Swapping side chains on a minibinder for a cupin domain

The starting design is a helical minibinder of 93 residues, modelled against a cupin type-2 domain-containing protein from Cytophagales.

Target sequence: MQRSKGLNRLLLAFLLTLTHIFVSAQVKDARSPSTSIFPKGQLAPASNFTGKAWVHPLIPADSVFNIPVSSVTFEPGARTYWHSHGGGQGIIAIDGVGYYQEKGKPIQVLRKGDAVKCPPGTPHWHGASPETGFVQMAVTPNHANGRVKWLQPVTAAEYTNTK

Starting design: SLEEERDRLQREGDALIAEARALLAANGDDGPMSEADRRRMERYVQRLKDLVQRIEVYKKKAGDAFSESEAVLLQILDVIEQLIEDAERRLRQ

Co-folded model of the target and the binder:
Amino acid sequence: MQRSKGLNRLLLAFLLTLTHIFVSAQVKDARSPSTSIFPKGQLAPASNFTGKAWVHPLIPADSVFNIPVSSVTFEPGARTYWHSHGGGQGIIAIDGVGYYQEKGKPIQVLRKGDAVKCPPGTPHWHGASPETGFVQMAVTPNHANGRVKWLQPVTAAEYTNTK
Amino acid sequence: SLEEERDRLQREGDALIAEARALLAANGDDGPMSEADRRRMERYVQRLKDLVQRIEVYKKKAGDAFSESEAVLLQILDVIEQLIEDAERRLRQ
Repeated sequence: MQRSKGLNRLLLAFLLTLTHIFVSAQVKDARSPSTSIFPKGQLAPASNFTGKAWVHPLIPADSVFNIPVSSVTFEPGARTYWHSHGGGQGIIAIDGVGYYQEKGKPIQVLRKGDAVKCPPGTPHWHGASPETGFVQMAVTPNHANGRVKWLQPVTAAEYTNTK
Repeated sequence: SLEEERDRLQREGDALIAEARALLAANGDDGPMSEADRRRMERYVQRLKDLVQRIEVYKKKAGDAFSESEAVLLQILDVIEQLIEDAERRLRQ
């Protein structure tokens, strides 16, 4: 009788501990997700990003392979400035919840497995949602013929305009 | 180390870019700049050019290791080159 009461208290404490750990893990993942697929890489330049993001090269460009591929990890609320790629850009969502917006269009929400293709020379931005971090691949074709043009920061008003 | 030098170049780049952007923003797109702001802008252009050279030296020193750092320092270079163009255009006005 007393052993079963002690066991029930241990099971309840264990379940409560598991719930606490699960909630803590969800909060940690939502604010600063860490993907096991790719290394996080190096802190992105403050000049081109609002909030914290990291960039990790996956496939560097060369004379044969002029399609550099990188992974980018965003903390919740972090995003690029407005920018364009002379040869366009592909963005593939790997983990978390991302925002993507081309100038003049509404924000698209990106979830794991979603992909977008930004046309050449089109101003756009991408980053994490306010609540959940985001991991993406960036695929930049024809990189040698067009530099990235970095524009203004994405304002808080622009960032929150999800309608 | 190469990592420490990279991090220093990134911090210096971010700081200098922020200062140059602020001076450009304070002077708008048209109208004459004060003589003091013109001299400050000319100094920023020179400092930006010097930083480009330091990043190019680092790139040669890093060799193959630079390809792992490439995305970060190349983004800084892109911003610096655009700022130099904008600042020089403004100075010609």

Helices 1 and 3 form the binding face. From helix 1, R6, Q10, D14, I17 and R21 follow the target loop running from Q42 to S47. From helix 3, V72, Q75 and I76 gather around target P45, while D78, V79, E81 and Q82 meet the target stretch from R147 to W150. All structures and outcomes here are model predictions, and experiments might show something different.

Each variant is built on the current lead, the best design so far, and compared with it. Swaps are always in the binder.

1. D14 lies against target P45 and A46 and hydrogen-bonds to A46 and S47, while I76 rests on P45. Would D14E+I76Y likely compromise the binder's hold? Yes, the predicted hold weakens, and the starting design stays. The variant cannot be placed reliably on the target. A longer acid may overshoot the loop, or tyrosine may fit poorly, but the two effects cannot be separated.

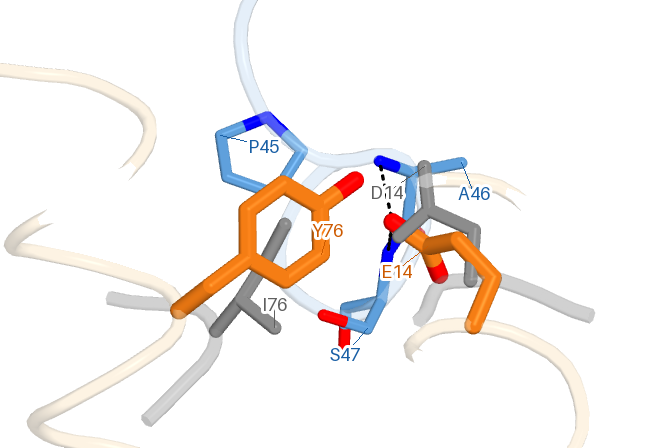
D14E+I76Y near target P45, A46 and S47, with old side chains in gray, new ones in orange and target residues in blue. These views use one predicted model apiece and draw its polar contacts as dashes; the discussion ignores those that don't recur across predictions.

2. L74, on helix 3, has no lasting contact with the target. If we introduce L74S, should we expect the binder to improve? Yes, improvement is expected, and this becomes the current lead. The small, polar serine makes no lasting contact either, so the interface offers no explanation.

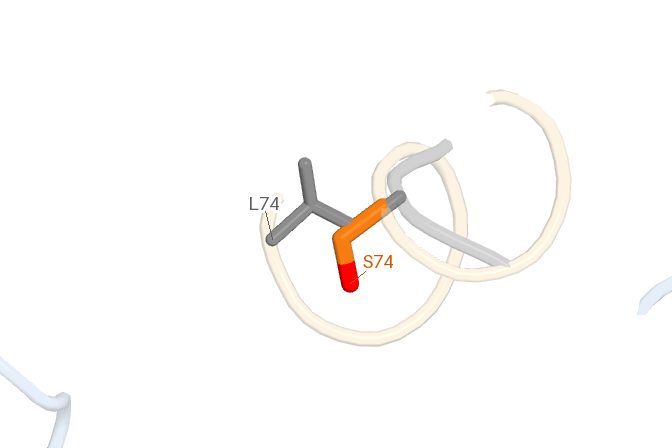
L74S, with no target residue near enough to draw.

3. In the current lead, the backbone of E68 hydrogen-bonds to target Q42, and E85 forms a salt bridge with target R147. Following E68I+E85R, how does binding compare? It is predicted to be worse, and both swaps are dropped. I68 only grazes target P57, R85 lies against the likewise positive R147, and binder Q75 loses its hydrogen bond to target N48. Turning attraction into repulsion is a plausible cause, though E68I may contribute.

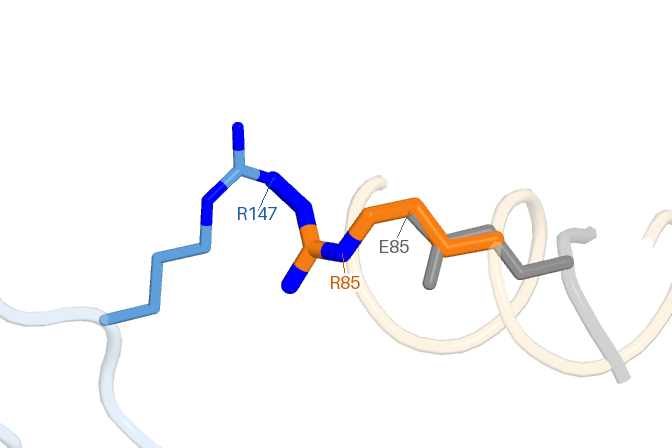
E85R beside target R147.

4. On helix 3, A71 just brushes target V55 and S70, while Q75 lies on target P45 and W150 and hydrogen-bonds to N48. Does A71V+Q75M reduce how well the binder holds on? No, the modelled hold becomes firmer, and both swaps join the current lead. V71 packs against target V55 and P57. M75 gives up the hydrogen bond but adds F49 to its contacts with P45 and W150. Binder Q10 also moves its hydrogen bond from the target's L43 backbone to Q42. Fuller coverage of a hydrophobic patch probably helps, although neither swap can claim the gain alone.

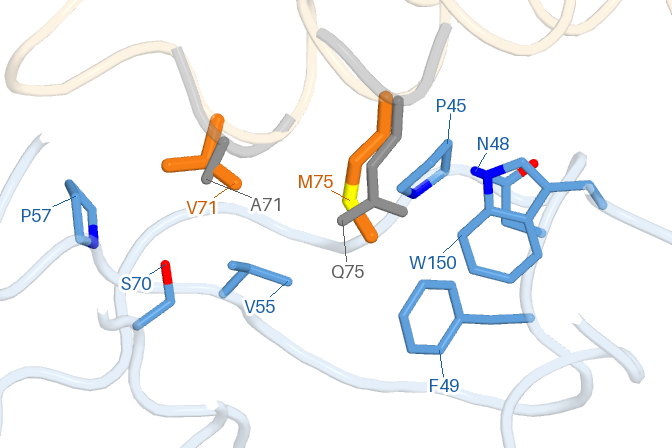
A71V+Q75M among target P45, N48, F49, V55, P57, S70 and W150.

5. I17 leans on target S47, and binder E70 has only a glancing contact with target Q42. What is the verdict on I17A+E70K? It is predicted to be strongly detrimental, so the current lead stands. No dependable binding position emerges. Alanine may be too short to support the loop at S47, but the charge reversal at position 70 could also matter.

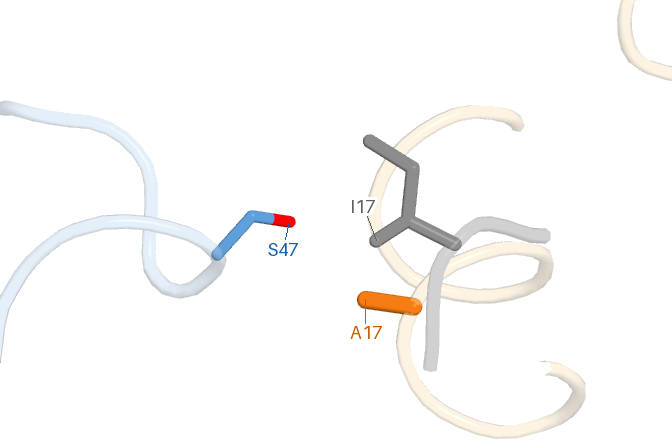
I17A near target S47, with the variant laid onto the earlier design's pose.

6. D14 hydrogen-bonds to the target backbone at A46 and S47 and to the S47 side chain, and R21 bonds to the S47 backbone. Would D14H+R21W likely compromise the hold? Yes, the predicted loss is large, and the pair is discarded. H14 merely rests on target P45, W21 settles against target W150, and binder R6 leaves target Q42. Aspartate can accept hydrogen bonds from backbone NH groups, and arginine can donate them to carbonyls. The new ring contacts apparently cannot replace that polar grip.

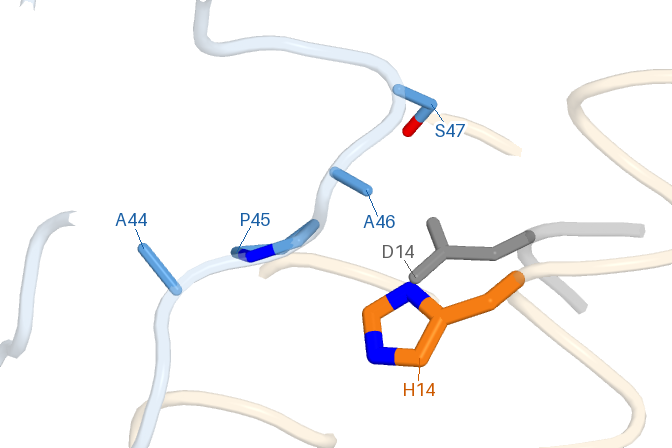
D14H beside target A44, P45, A46 and S47.

7. R21 reaches the backbone of target S47, while E85 pairs with target R147. If we introduce R21I+E85D, should we expect improvement? No, expect a steep decline, which leaves the current lead in place. I21 has no stable contact, whereas D85 keeps the salt bridge. Suspicion therefore falls mainly on position 21, where an isoleucine side chain cannot donate a hydrogen bond.

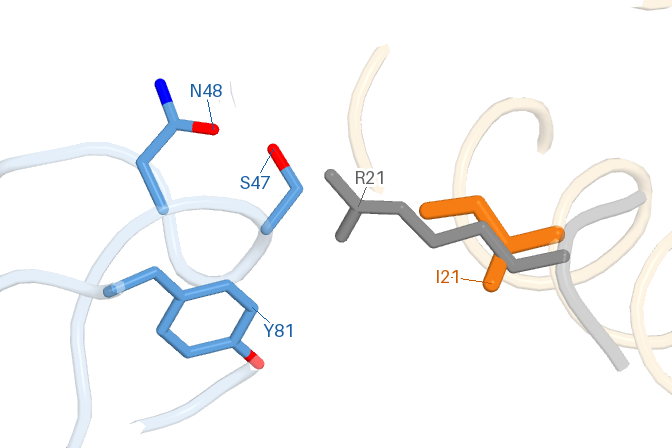
R21I near target S47, N48 and Y81.

8. R21, with its hydrogen bond to the target's S47 backbone, now changes alone. Following R21S, how does the binder compare with the current lead? It is predicted to bind worse, and arginine stays. S21 makes no sustained contact with the target. This single swap shows that the position matters, probably because a donor needs arginine's reach to meet the loop.

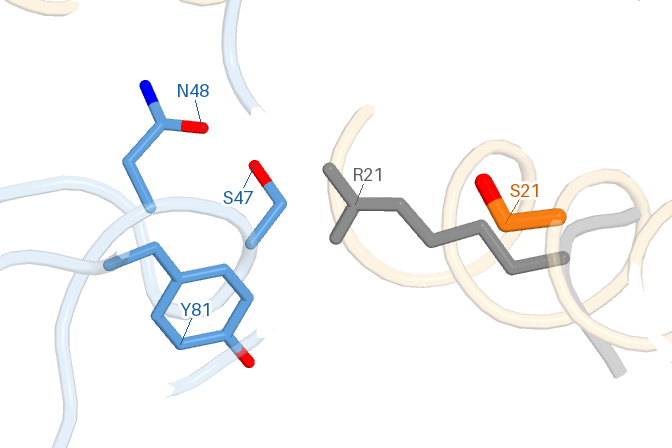
R21S near target S47, N48 and Y81.

9. Binder E70 skims target Q42, and I76 sits against target P45. Does E70R+I76E reduce the hold? No, the computed hold is about the same, and the current lead is kept. R70 has no regular partner, while E76 still lies on P45, presumably through the hydrocarbon part of its side chain. Binder R6 gains a hydrogen bond to target Q42, and Q10 trades Q42 for the L43 and A44 backbone. However, D14 loses its bond to the S47 side chain and V71 leaves target V55. These shifts may cancel out.

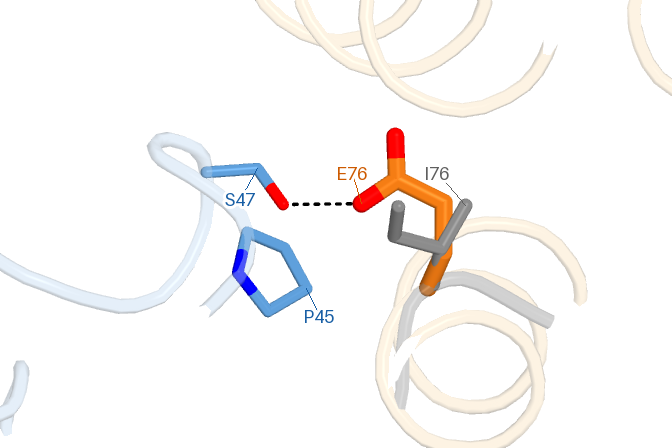
I76E beside target P45 and S47.

10. Q10 hydrogen-bonds to target Q42, and V71 packs against target V55 and P57. What is the verdict on Q10A+V71E? The prediction is neutral, and neither swap is carried forward. A10 loses touch with the target, while E71 stays on V55 and hydrogen-bonds to target S70. Either the new bond offsets the losses or both positions are forgiving. The result also suggests that position 71 need not be strictly hydrophobic.

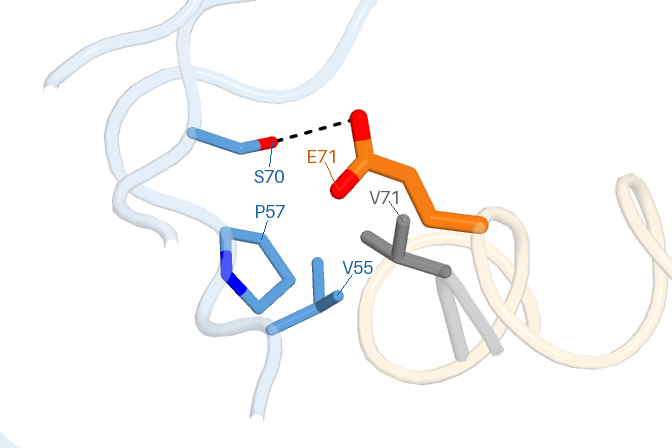
V71E beside target V55, P57 and S70.

11. I76 rests on the ring of target P45. Would I76F likely compromise the hold? That is unlikely: the hold probably stays about the same, and the current lead keeps isoleucine. F76 also lies on P45. Hydrogen bonds appear from binder Q10 to the target's L43 backbone, from S69 to Q42 and from the M75 backbone to N48, while V71 leaves target P57. Since an aromatic ring fits here, bulk alone seems a poor explanation for the decline with D14E+I76Y.

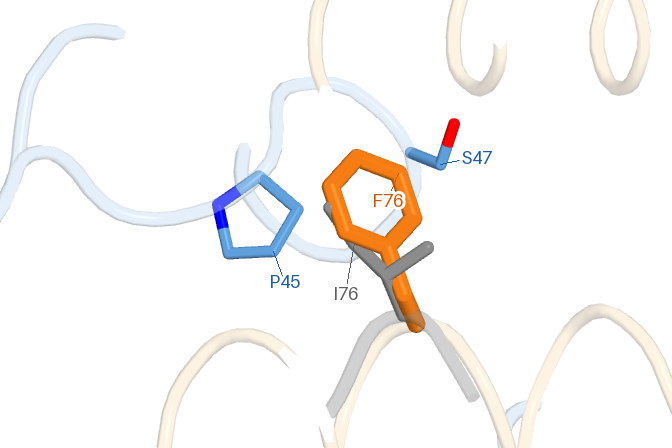
I76F beside target P45 and S47.

12. I76 contacts target P45, and E85 offers a negative charge to target R147. If we introduce I76M+E85K, should we expect improvement? No, a decline is expected, so both are set aside. M76 only brushes target P45 and N48, and K85 has no lasting contact. Binder E81 takes up a salt bridge with R147 and Q10 bonds to the target's L43 backbone, apparently without making up the loss. Looser packing and a positive charge near R147 are both possible causes.

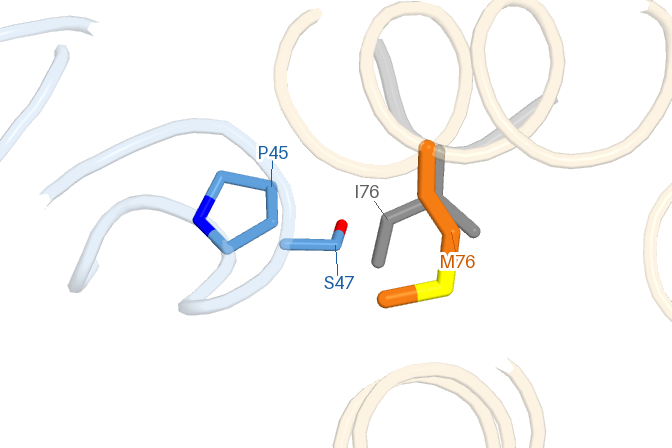
I76M beside target P45 and S47.

13. I17 lies against target S47, and V79 against target W150. Following I17L+V79F, how does binding compare with the current lead? It is predicted to be far worse, and the variant is abandoned. Its position on the target is too uncertain for contacts to be read. Both sites remain hydrophobic, so shape may be the problem: phenylalanine could crowd W150, or leucine's different branching could suit the loop poorly.

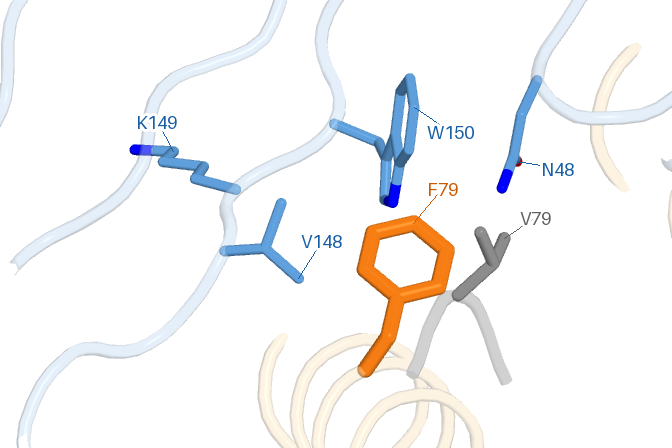
V79F near target N48, V148, K149 and W150, with the variant laid onto the earlier design's pose.

14. R21 bonds to the target's S47 backbone, while Q82 lies along target K149 and hydrogen-bonds to the W150 backbone. Does R21K+Q82V reduce the hold? Yes, the modelled hold is greatly reduced, and the current lead remains. The binder shifts, leaving K21 grazing target L151 and V82 grazing R147, while binder E68 picks up target H56 and P57. Lysine keeps the charge without reproducing arginine's bond, and valine has no polar group for the strand edge. Losing both anchors plausibly lets the binder slide.

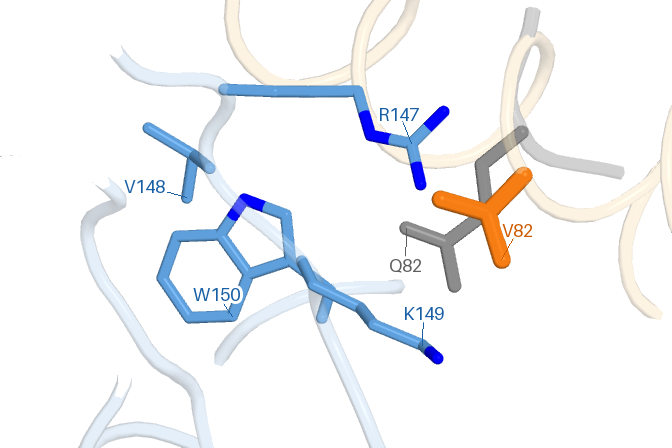
Q82V beside target R147, V148, K149 and W150.

15. At opposite ends of helix 1's contact face, R6 rests on target Q42 and R21 bonds to the S47 backbone. What is the verdict on R6S+R21Q? It is predicted to be severely detrimental, and both arginines stay. The variant finds no convincing placement. Glutamine can donate hydrogen bonds but is shorter and uncharged, so it may be an inadequate substitute, and R6S may add to the loss.

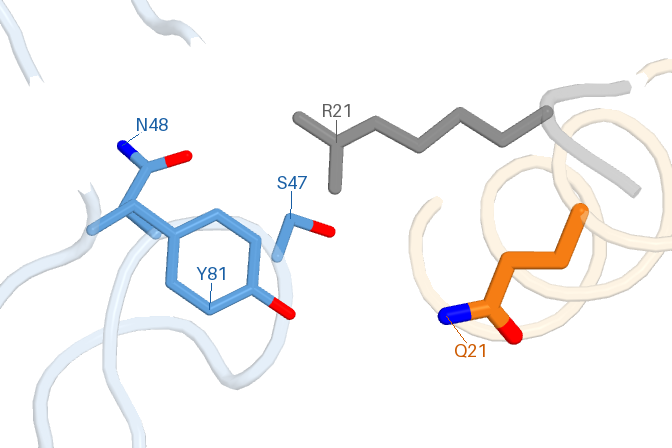
R21Q near target S47, N48 and Y81, with the variant laid onto the earlier design's pose.

16. Neither G13, in helix 1, nor P32, in a binder loop, stays in contact with the target. Would G13A+P32D likely compromise the hold? That is unlikely: the hold probably tightens, and this becomes the current lead. The new residues also make no lasting contact, but binder Q10 gains a hydrogen bond to the target's L43 backbone, and the M75 backbone gains one to N48. Those bonds also appear with I76F, which brings no gain, so they hardly explain the result. Alanine favors helices more than glycine does and may steady helix 1, though P32D could contribute too.

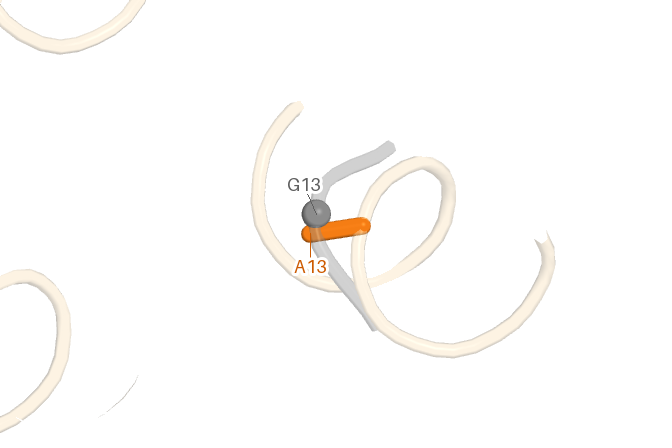
G13A, with no target residue near enough to draw.

The best design overall carries G13A+P32D+A71V+L74S+Q75M. It is predicted to bind far better than the start, with a confidently modelled interface.

Final design: SLEEERDRLQREADALIAEARALLAANGDDGDMSEADRRRMERYVQRLKDLVQRIEVYKKKAGDAFSESEVVLSMILDVIEQLIEDAERRLRQ

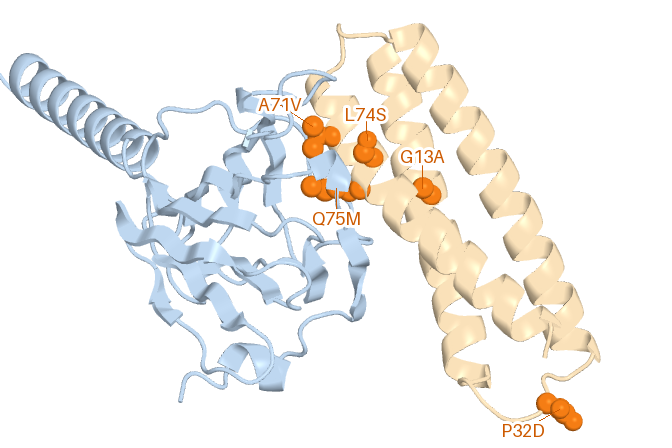
The final complex, with the target in pale blue, the binder in pale orange and side chains that differ from the start as orange spheres.

For this target, the predictions favor a polar grip on the loop at A46 and S47, supplied by a short acid at binder position 14 and arginine at 21, with isoleucine at 17 between them. The evidence is firmest for R21: every variant replacing it fares worse, including a single swap. D14 and I17 change only alongside other residues, so their importance is less certain.

On helix 3, the predictions favor hydrophobic cover for target P45, F49, V55 and W150, provided by V72, M75 and a compact V79. They also favor glutamine at 82 to hydrogen-bond with the target backbone at V148 and W150, and an acid at 85 facing R147. Positions 10, 71 and 76 appear more tolerant. Residues off the interface deserve attention too, as L74S and G13A+P32D show.

The changes to avoid, judging largely from paired swaps, are those that break the hydrogen bonds to the target backbone from positions 14, 21 and 82, put positive charge at 85, or place a bulky ring at 79.